# Shaping an antibody interface against ribosomal protein bS6

The target, bacterial small ribosomal subunit protein bS6: MAKRYYETTRHYESVFVLKPTLTEEEVQRRLQEIRETIQKKGGQILQEEDWGIKKLAYPIKNFQHGRYFIFRITSSNPELPNHLDFYYKISDDIIRWLNFQVKVKEGKNA

The starting antibody Fv: VH: EVQLVQSGAEVKKPGASVKVSCKASGYTFTDYQIHWVRQAPGQGLEWIGYIAPKSGITTYRRKFQGRVTMTADTSTSTVYMELSSLRSEDTAVYYCARFGYDYDGKLDAYWGQGTLVTVSS VL: DVQVTQSPSSLSASVGDRVTITCRSSQSLYAFLMGDDLSWYLHKPGKAPQLLIYEADTRASGVPDRFSGSGSGTDFTLTISSLQPEDFATYYCQQDYRGIYTFGQGTKVEIK

A model of the two together, with the target as the first chain:
Amino acid sequence: MAKRYYETTRHYESVFVLKPTLTEEEVQRRLQEIRETIQKKGGQILQEEDWGIKKLAYPIKNFQHGRYFIFRITSSNPELPNHLDFYYKISDDIIRWLNFQVKVKEGKNA
Amino acid sequence: EVQLVQSGAEVKKPGASVKVSCKASGYTFTDYQIHWVRQAPGQGLEWIGYIAPKSGITTYRRKFQGRVTMTADTSTSTVYMELSSLRSEDTAVYYCARFGYDYDGKLDAYWGQGTLVTVSS
Amino acid sequence: DVQVTQSPSSLSASVGDRVTITCRSSQSLYAFLMGDDLSWYLHKPGKAPQLLIYEADTRASGVPDRFSGSGSGTDFTLTISSLQPEDFATYYCQQDYRGIYTFGQGTKVEIK
């Protein structure tokens, strides 16, 4: 049997901003949907960060603030960022997002 | 009226652990993160970390990573901060604090009364 | 970790003086549409810290007009236009960078 090439594992950061008017229950429900979407599309969540509500540099959809979350994700699916971009784009309560690949830092905790 | 009431002063030996409590009242406990900040004698304020009570998501300053654990009990509206492997330089007053925006976009800060932790051999 | 440096470390002043304290951060916040997340606190011995300014220039509820904040990016200033007896305290700036909060070392304002 011919040798296989190993699949490349990539690290991503997914930054998404929720409307500041969501209740904590609504926030947790949206987070769970996001986690499920990541997992379904071949991602594994390594870390979740909740930065709380932050002032936006300029208003978005008439909001002056937003609730910031950052998920650190590992995946061998190179289309994961595109799937997340689409999911966020169609989600009414997500007002801004950015998905990007990050370089792995050896021996450091993010 | 928002109140954060902390547990009483502690005296510990080096190598022990301390667990400080912070009981919140006067607001919806799960809507706001709780931060921990300390001040050693003659020193400035030092941020330790925070917890989001509903999810349990925490963020810690790097120097405390591995020694600090924050937990929340939503049934009692109480946050705990445990600091392990205590050293004499951990002697400080420890504060819990709520920093958060209300629905009109104004930020308020509420602080507990502080808990003196003394680490001496 | 981000370094946050205040200047001066201490100052002596009289009631009625204008006082200016500066805060410099070694790094700005993660740039995904965030505004400046810098706060100023007043702290007296035996008391909890008191929030004065947030978002660099917005006064917290109940804070007198003599307190004002300014600046952006990495350089920020707290100004007390006319110092009052209750204003003798230590002042701290606080910056948030990627969810990590850092206080400056403090500026002690003492009566002359």

Binder residues carry H: or L: for the heavy or light chain, target residues have no prefix, and numbering is sequential along each chain. Every structure was predicted and every binding outcome inferred from those predictions, with nothing measured.

The site lay mostly on the target's strands. The heavy chain met the acidic run E48, E49 and D50, along with I53 and H65. The light chain covered W51, Y68 and L98 and formed salt bridges with E13, K54 and K55. Each mutant was made from, and compared with, the best design so far.

## The light-chain loops around W51 and K54

The predicted binding verdict on H:F29S + L:M34F was much worse. Neither residue at H:29 made steady contact with the target. L:F34 kept methionine's partners, W51, K54 and Y68, but L:F32 lost V15 and its backbone hydrogen bond to Y68, and L:L33 lost Y58. The rigid ring may have displaced its neighbours, though the heavy-chain mutation could also have mattered.

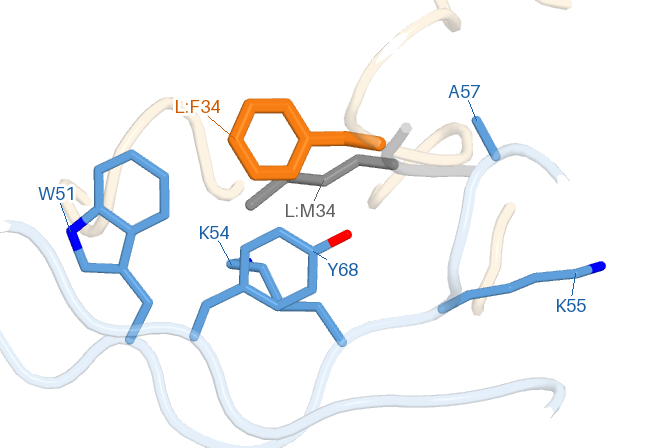
L:M34F beside W51, K54 and Y68, with the old side chain gray, the new one orange and target residues blue. Dashes in these pictures mark polar contacts in a single prediction; the description keeps to bonds found in a majority of the models.

The outcome of L:G35A + L:D96M for modelled engagement was an improvement, and both were carried forward. Alanine kept glycine's backbone hydrogen bond to K55 and added packing against it. Methionine exchanged a salt bridge to K54 for packing, while L:R98 lost a backbone hydrogen bond to W51. Lysine has a long hydrocarbon stem, which either new side chain may have exploited.

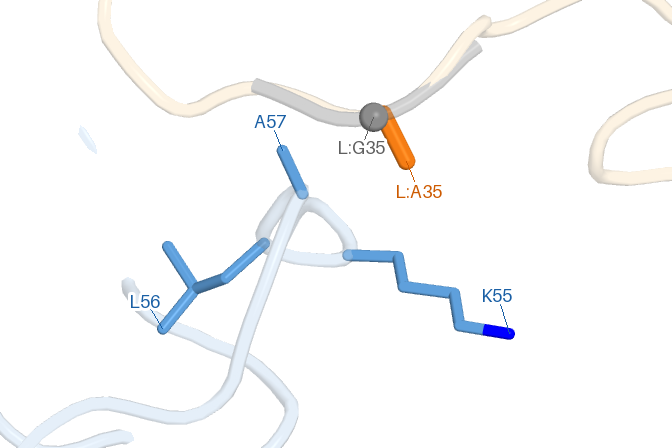
L:G35A with K55, L56 and A57.

What L:Y30N + L:M34V did to predicted binding was essentially nothing, and the pair was not kept. Both positions gave up W51, although valine still rested against K54 and Y68. L:R98 also ceased to sit near the like-charged R72, which may have offset the lost packing.

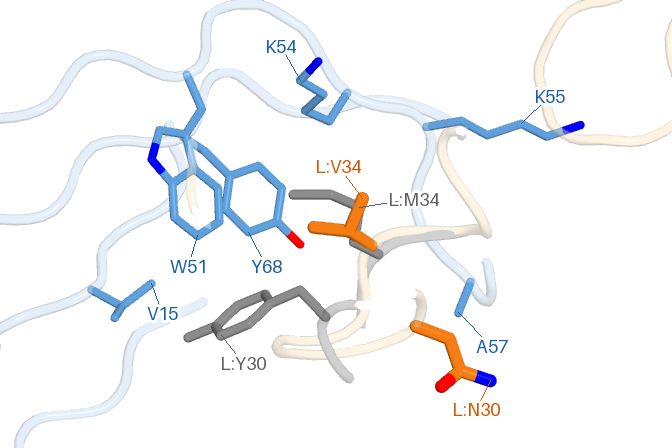
L:M34V and L:Y30N with W51, K54, A57 and Y68.

When the binder carried L:L33F, its expected affinity rose, making this the best design so far. Phenylalanine preserved the backbone hydrogen bond to A57 and the packing on R96, but lost Y58 and a backbone hydrogen bond to Y68. An aromatic face can pair favorably with arginine, a plausible reason for a gain that the contacts alone did not explain.

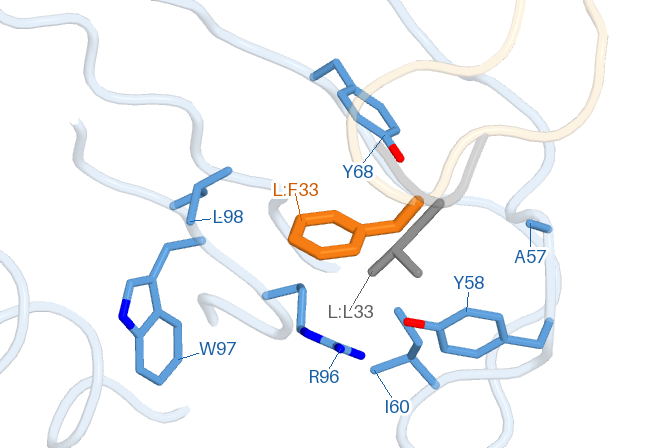
L:L33F with A57, Y58, Y68 and R96.

The computed effect of L:M34L + L:R98F on binding was strongly negative. Leucine retained all of methionine's partners. L:F98 still lay against W51 but could not replace arginine's salt bridge to E13. That missing charge pair was the likeliest cause, although neither mutation was tested alone.

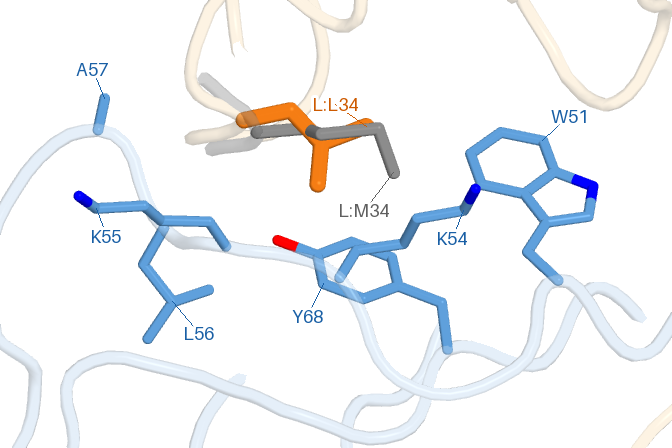
L:M34L with W51, K54 and Y68.

## The H65 patch and the neighbouring lysines

For H:Y103P + H:G105L, the verdict was improved predicted binding, and both were retained. Glycine had only grazed H65, whereas leucine packed against P20, I53 and H65, apparently covering an underused, largely nonpolar patch. L:D37 also gained packing on K54. Position H:103 had no steady contact before or after, though proline might have helped by stiffening the loop.

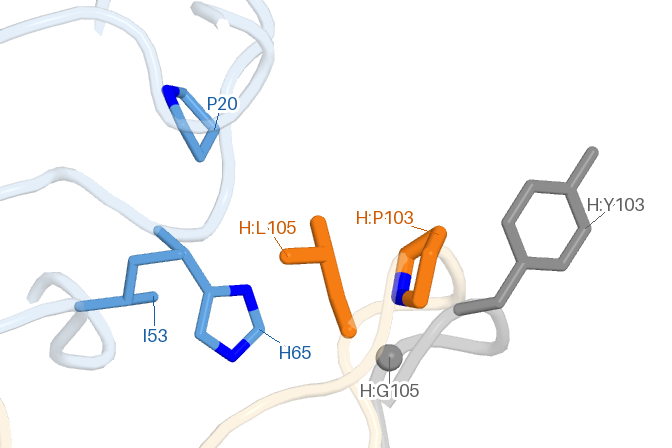
H:G105L and H:Y103P with P20, I53 and H65.

The outcome of L:M34F + L:A35G was a loss of modelled engagement. Returning to glycine removed the packing on K55. L:F34 kept the old partners, and both it and L:F33 gained backbone hydrogen bonds to Y68, yet L:F32 lost W51. Once again, a ring at L:34 coincided with disturbance at L:32, suggesting crowding.

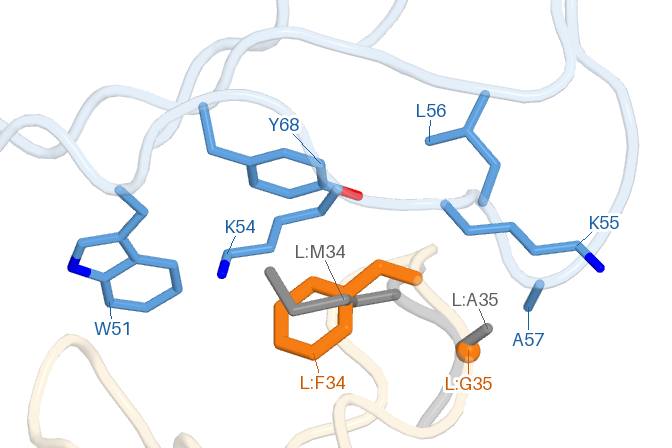
L:M34F and L:A35G with W51, K54, K55 and Y68.

Relative to the best design so far, L:E55M + L:G99A reduced predicted binding. Methionine stayed against K55 but lost glutamate's hydrogen bond to H65, and H:L105 slipped off P20 and I53. Alanine's added packing on W51 apparently did not compensate. The polar link to H65 may have helped seat the neighbouring heavy-chain loop.

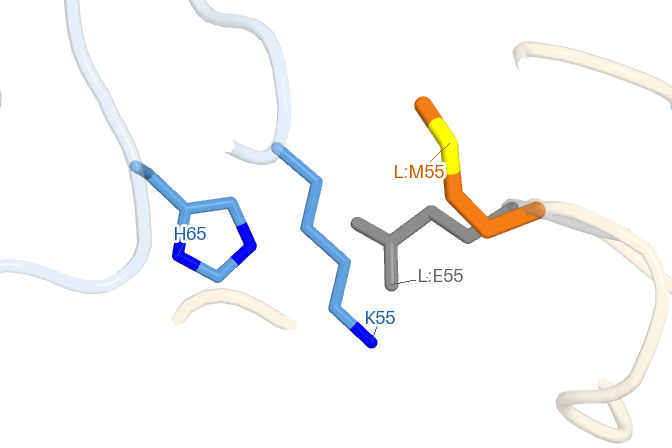
L:E55M with K55 and H65.

With H:Y101G + L:D37R, the binder's expected affinity fell sharply. Glycine abandoned tyrosine's packing on I53 and H65, while arginine replaced the salt bridge to K54 with a like charge. H:L105 also lost P20 and I53, and L:E55 lost its hydrogen bond to H65. Both the missing ring and the repulsion probably contributed.

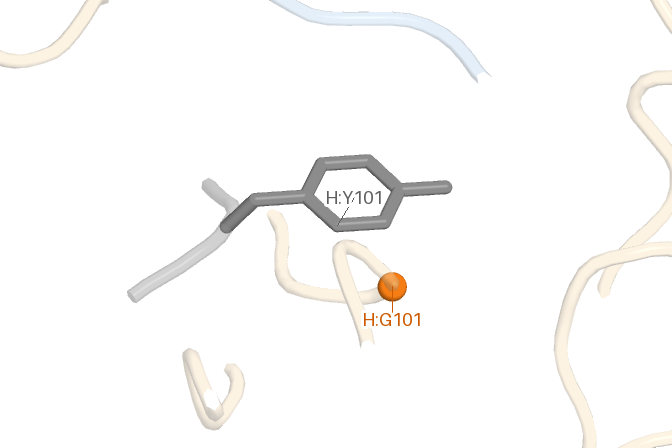
H:Y101G, with the old binder laid onto the new pose and no target residue near enough to draw.

The effect of H:T30N + H:L105H on computed binding was negative. Position H:30 merely brushed E24 in either form. Histidine packed on H65 and hydrogen-bonded to it but left P20 and I53, suggesting that nonpolar coverage was worth more here than a new polar bond.

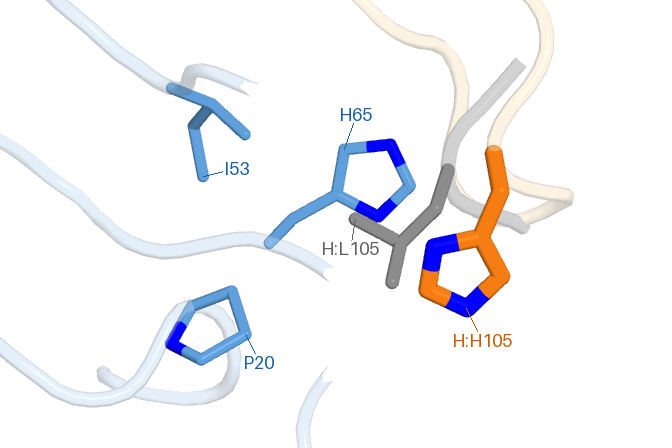
H:L105H with P20, I53 and H65.

## The acidic strand and the surface near R96

Predicted binding of L:F33R + L:G99D was judged far worse. Arginine kept the backbone bond to A57 and reached I60, but put a positive charge beside R96. Aspartate packed on E49 and W51, but put a negative charge beside E49. Heavy-chain contacts with E49 and D50 also thinned. Repulsion at either site could have outweighed the added packing.

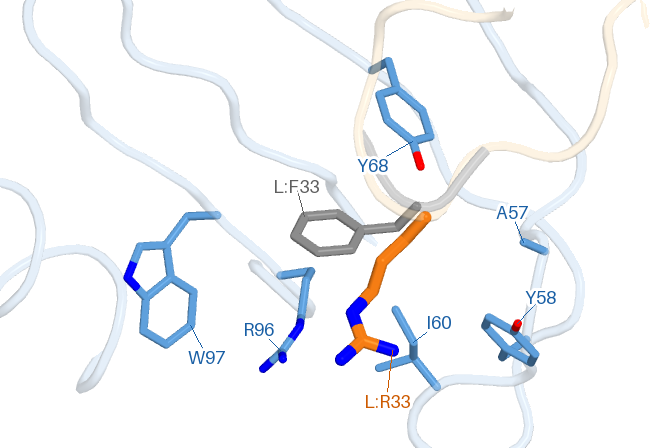
L:F33R with A57, I60 and R96.

The outcome of H:Y50H + L:F32M for modelled engagement was no appreciable change, so neither was adopted. Histidine gave up tyrosine's hydrogen bond and packing at D50. Methionine kept L98 and the backbone bond to Y68 but lost V15, W51 and F100, while L:Y30 picked up W51. The contacts did not explain why these losses cost so little.

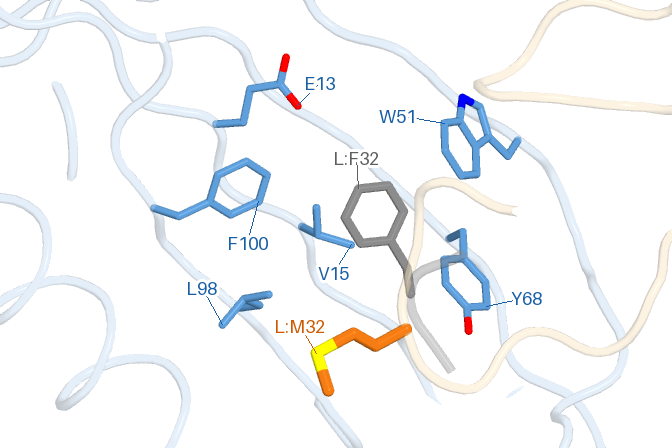
L:F32M with V15, W51, Y68, L98 and F100.

What L:F33G + L:M96D did to predicted binding was reduce it. Glycine held the backbone bond to A57 but had no side chain to lay against R96. Aspartate restored its salt bridge to K54, while L:Y101 lost its hydrogen bond to that lysine. The result fitted the earlier gains with larger nonpolar residues at these positions, without separating their contributions.

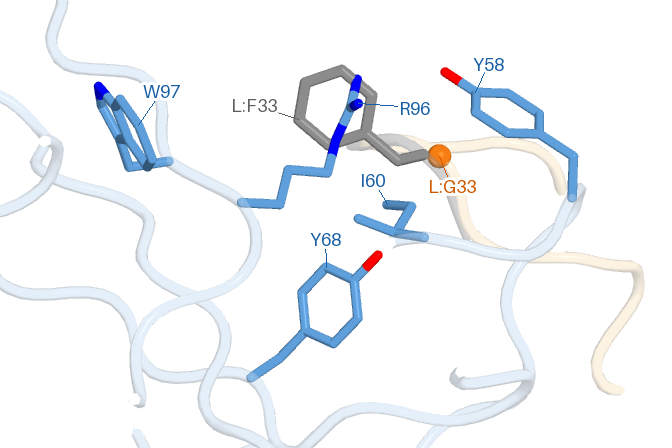
L:F33G with Y58, Y68 and R96.

When the binder carried H:Q33E + H:L107F, its expected affinity fell. Glutamine had hydrogen-bonded to both the backbone and side chain of D50. Glutamate, lacking the amide donor, lost these bonds and set one acid against another, the probable source of harm. Position H:107 made no steady target contact, though an indirect effect remained possible.

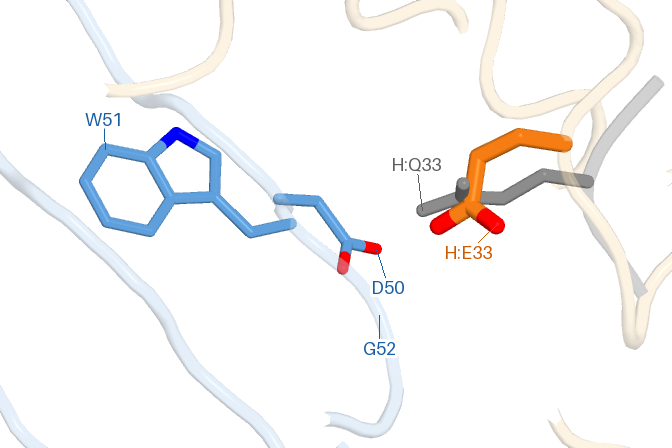
H:Q33E with D50, W51 and G52.

H:I57N + L:D37S had a negative effect on computed binding. Asparagine traded packing across E48, E49 and D50 for a hydrogen bond to the E48 backbone. Serine scarcely reached K54, removing the salt bridge, and H:Y50 and H:L105 also lost packing. Either mutation could have been responsible, since even acidic residues offer carbon surface to pack against.

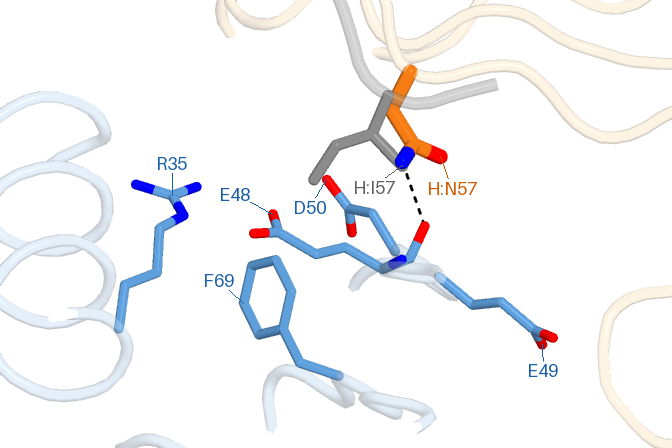
H:I57N with E48, E49 and D50.

## Around A57, Y68 and the helix at E24

The verdict on L:Y30L was steady predicted binding, and it was not kept. Tyrosine only skimmed A57 in the best design so far, and leucine made no lasting contact, so there was probably little to lose.

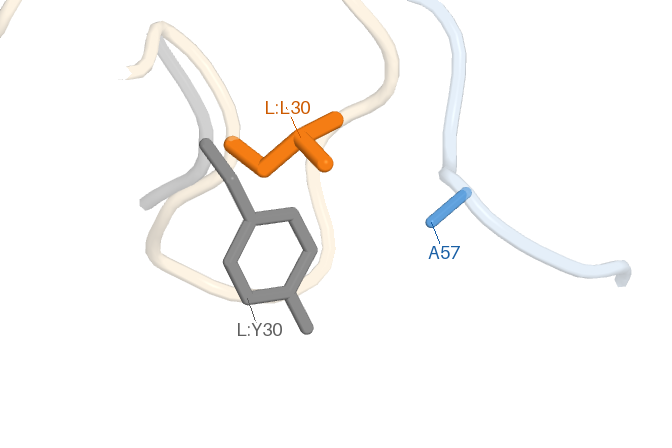
L:Y30L with A57.

The outcome of H:K54G + L:M34E was a large loss of modelled engagement. Glycine surrendered most of the contact with E24 and Q28. Glutamate stayed against K54 and Y68 without forming a salt bridge, and lost W51. Because valine had lost W51 in a neutral mutant, likelier causes were an unpaired charge among aromatic rings, the loosened helix contact, or both.

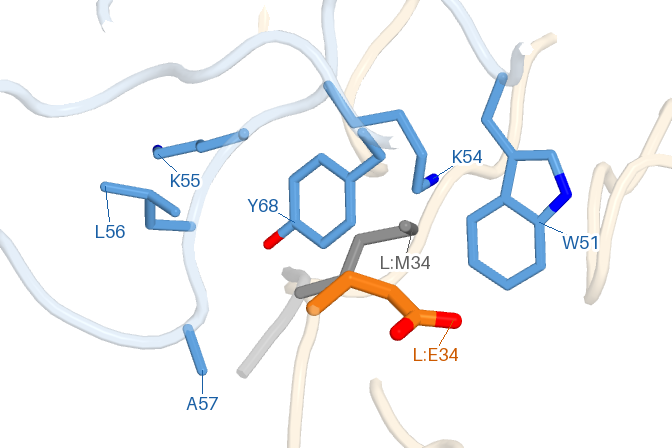
L:M34E with W51, K54 and Y68.

## The whole interface

The best design overall carried H:Y103P + H:G105L + L:L33F + L:G35A + L:D96M. It was predicted to bind far better than the start, and its interface was modelled with confidence.

Its sequence: VH: EVQLVQSGAEVKKPGASVKVSCKASGYTFTDYQIHWVRQAPGQGLEWIGYIAPKSGITTYRRKFQGRVTMTADTSTSTVYMELSSLRSEDTAVYYCARFGYDPDLKLDAYWGQGTLVTVSS VL: DVQVTQSPSSLSASVGDRVTITCRSSQSLYAFFMADDLSWYLHKPGKAPQLLIYEADTRASGVPDRFSGSGSGTDFTLTISSLQPEDFATYYCQQMYRGIYTFGQGTKVEIK

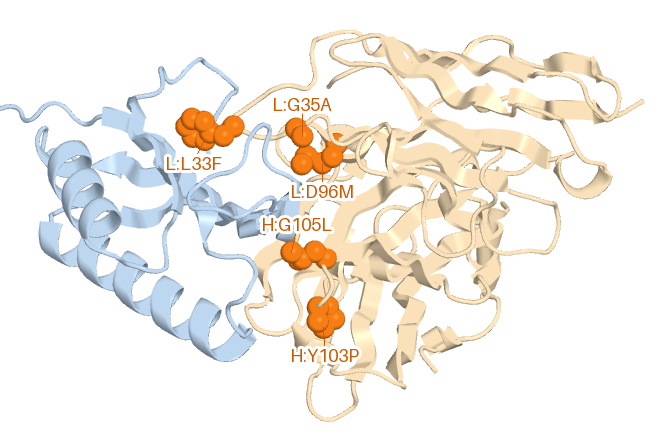
The final complex, with the target pale blue, the binder pale orange and side chains that differ from the start as orange spheres.

The predictions favored nonpolar packing built around retained polar anchors. The packing came from an aromatic ring at L:33 against R96, alanine at L:35 against K55, methionine at L:96 against K54, and leucine at H:105 joining H:Y101 over I53 and H65. Among the gains, only L:L33F was isolated; the other preferences were inferred from paired mutations.

The favored anchors were an amide at H:33 for D50, acids at L:37 for K54 and L:55 for H65, and arginine at L:98 for E13. The predictions also supported keeping H:I57 on the acidic strand, H:K54 on the helix and flexible methionine at L:34, whereas L:30, L:32 and H:50 tolerated the substitutions tried. They disfavored like charges beside E49, D50, K54 or R96, a ring or an acid at L:34, and trading broad packing for a lone hydrogen bond.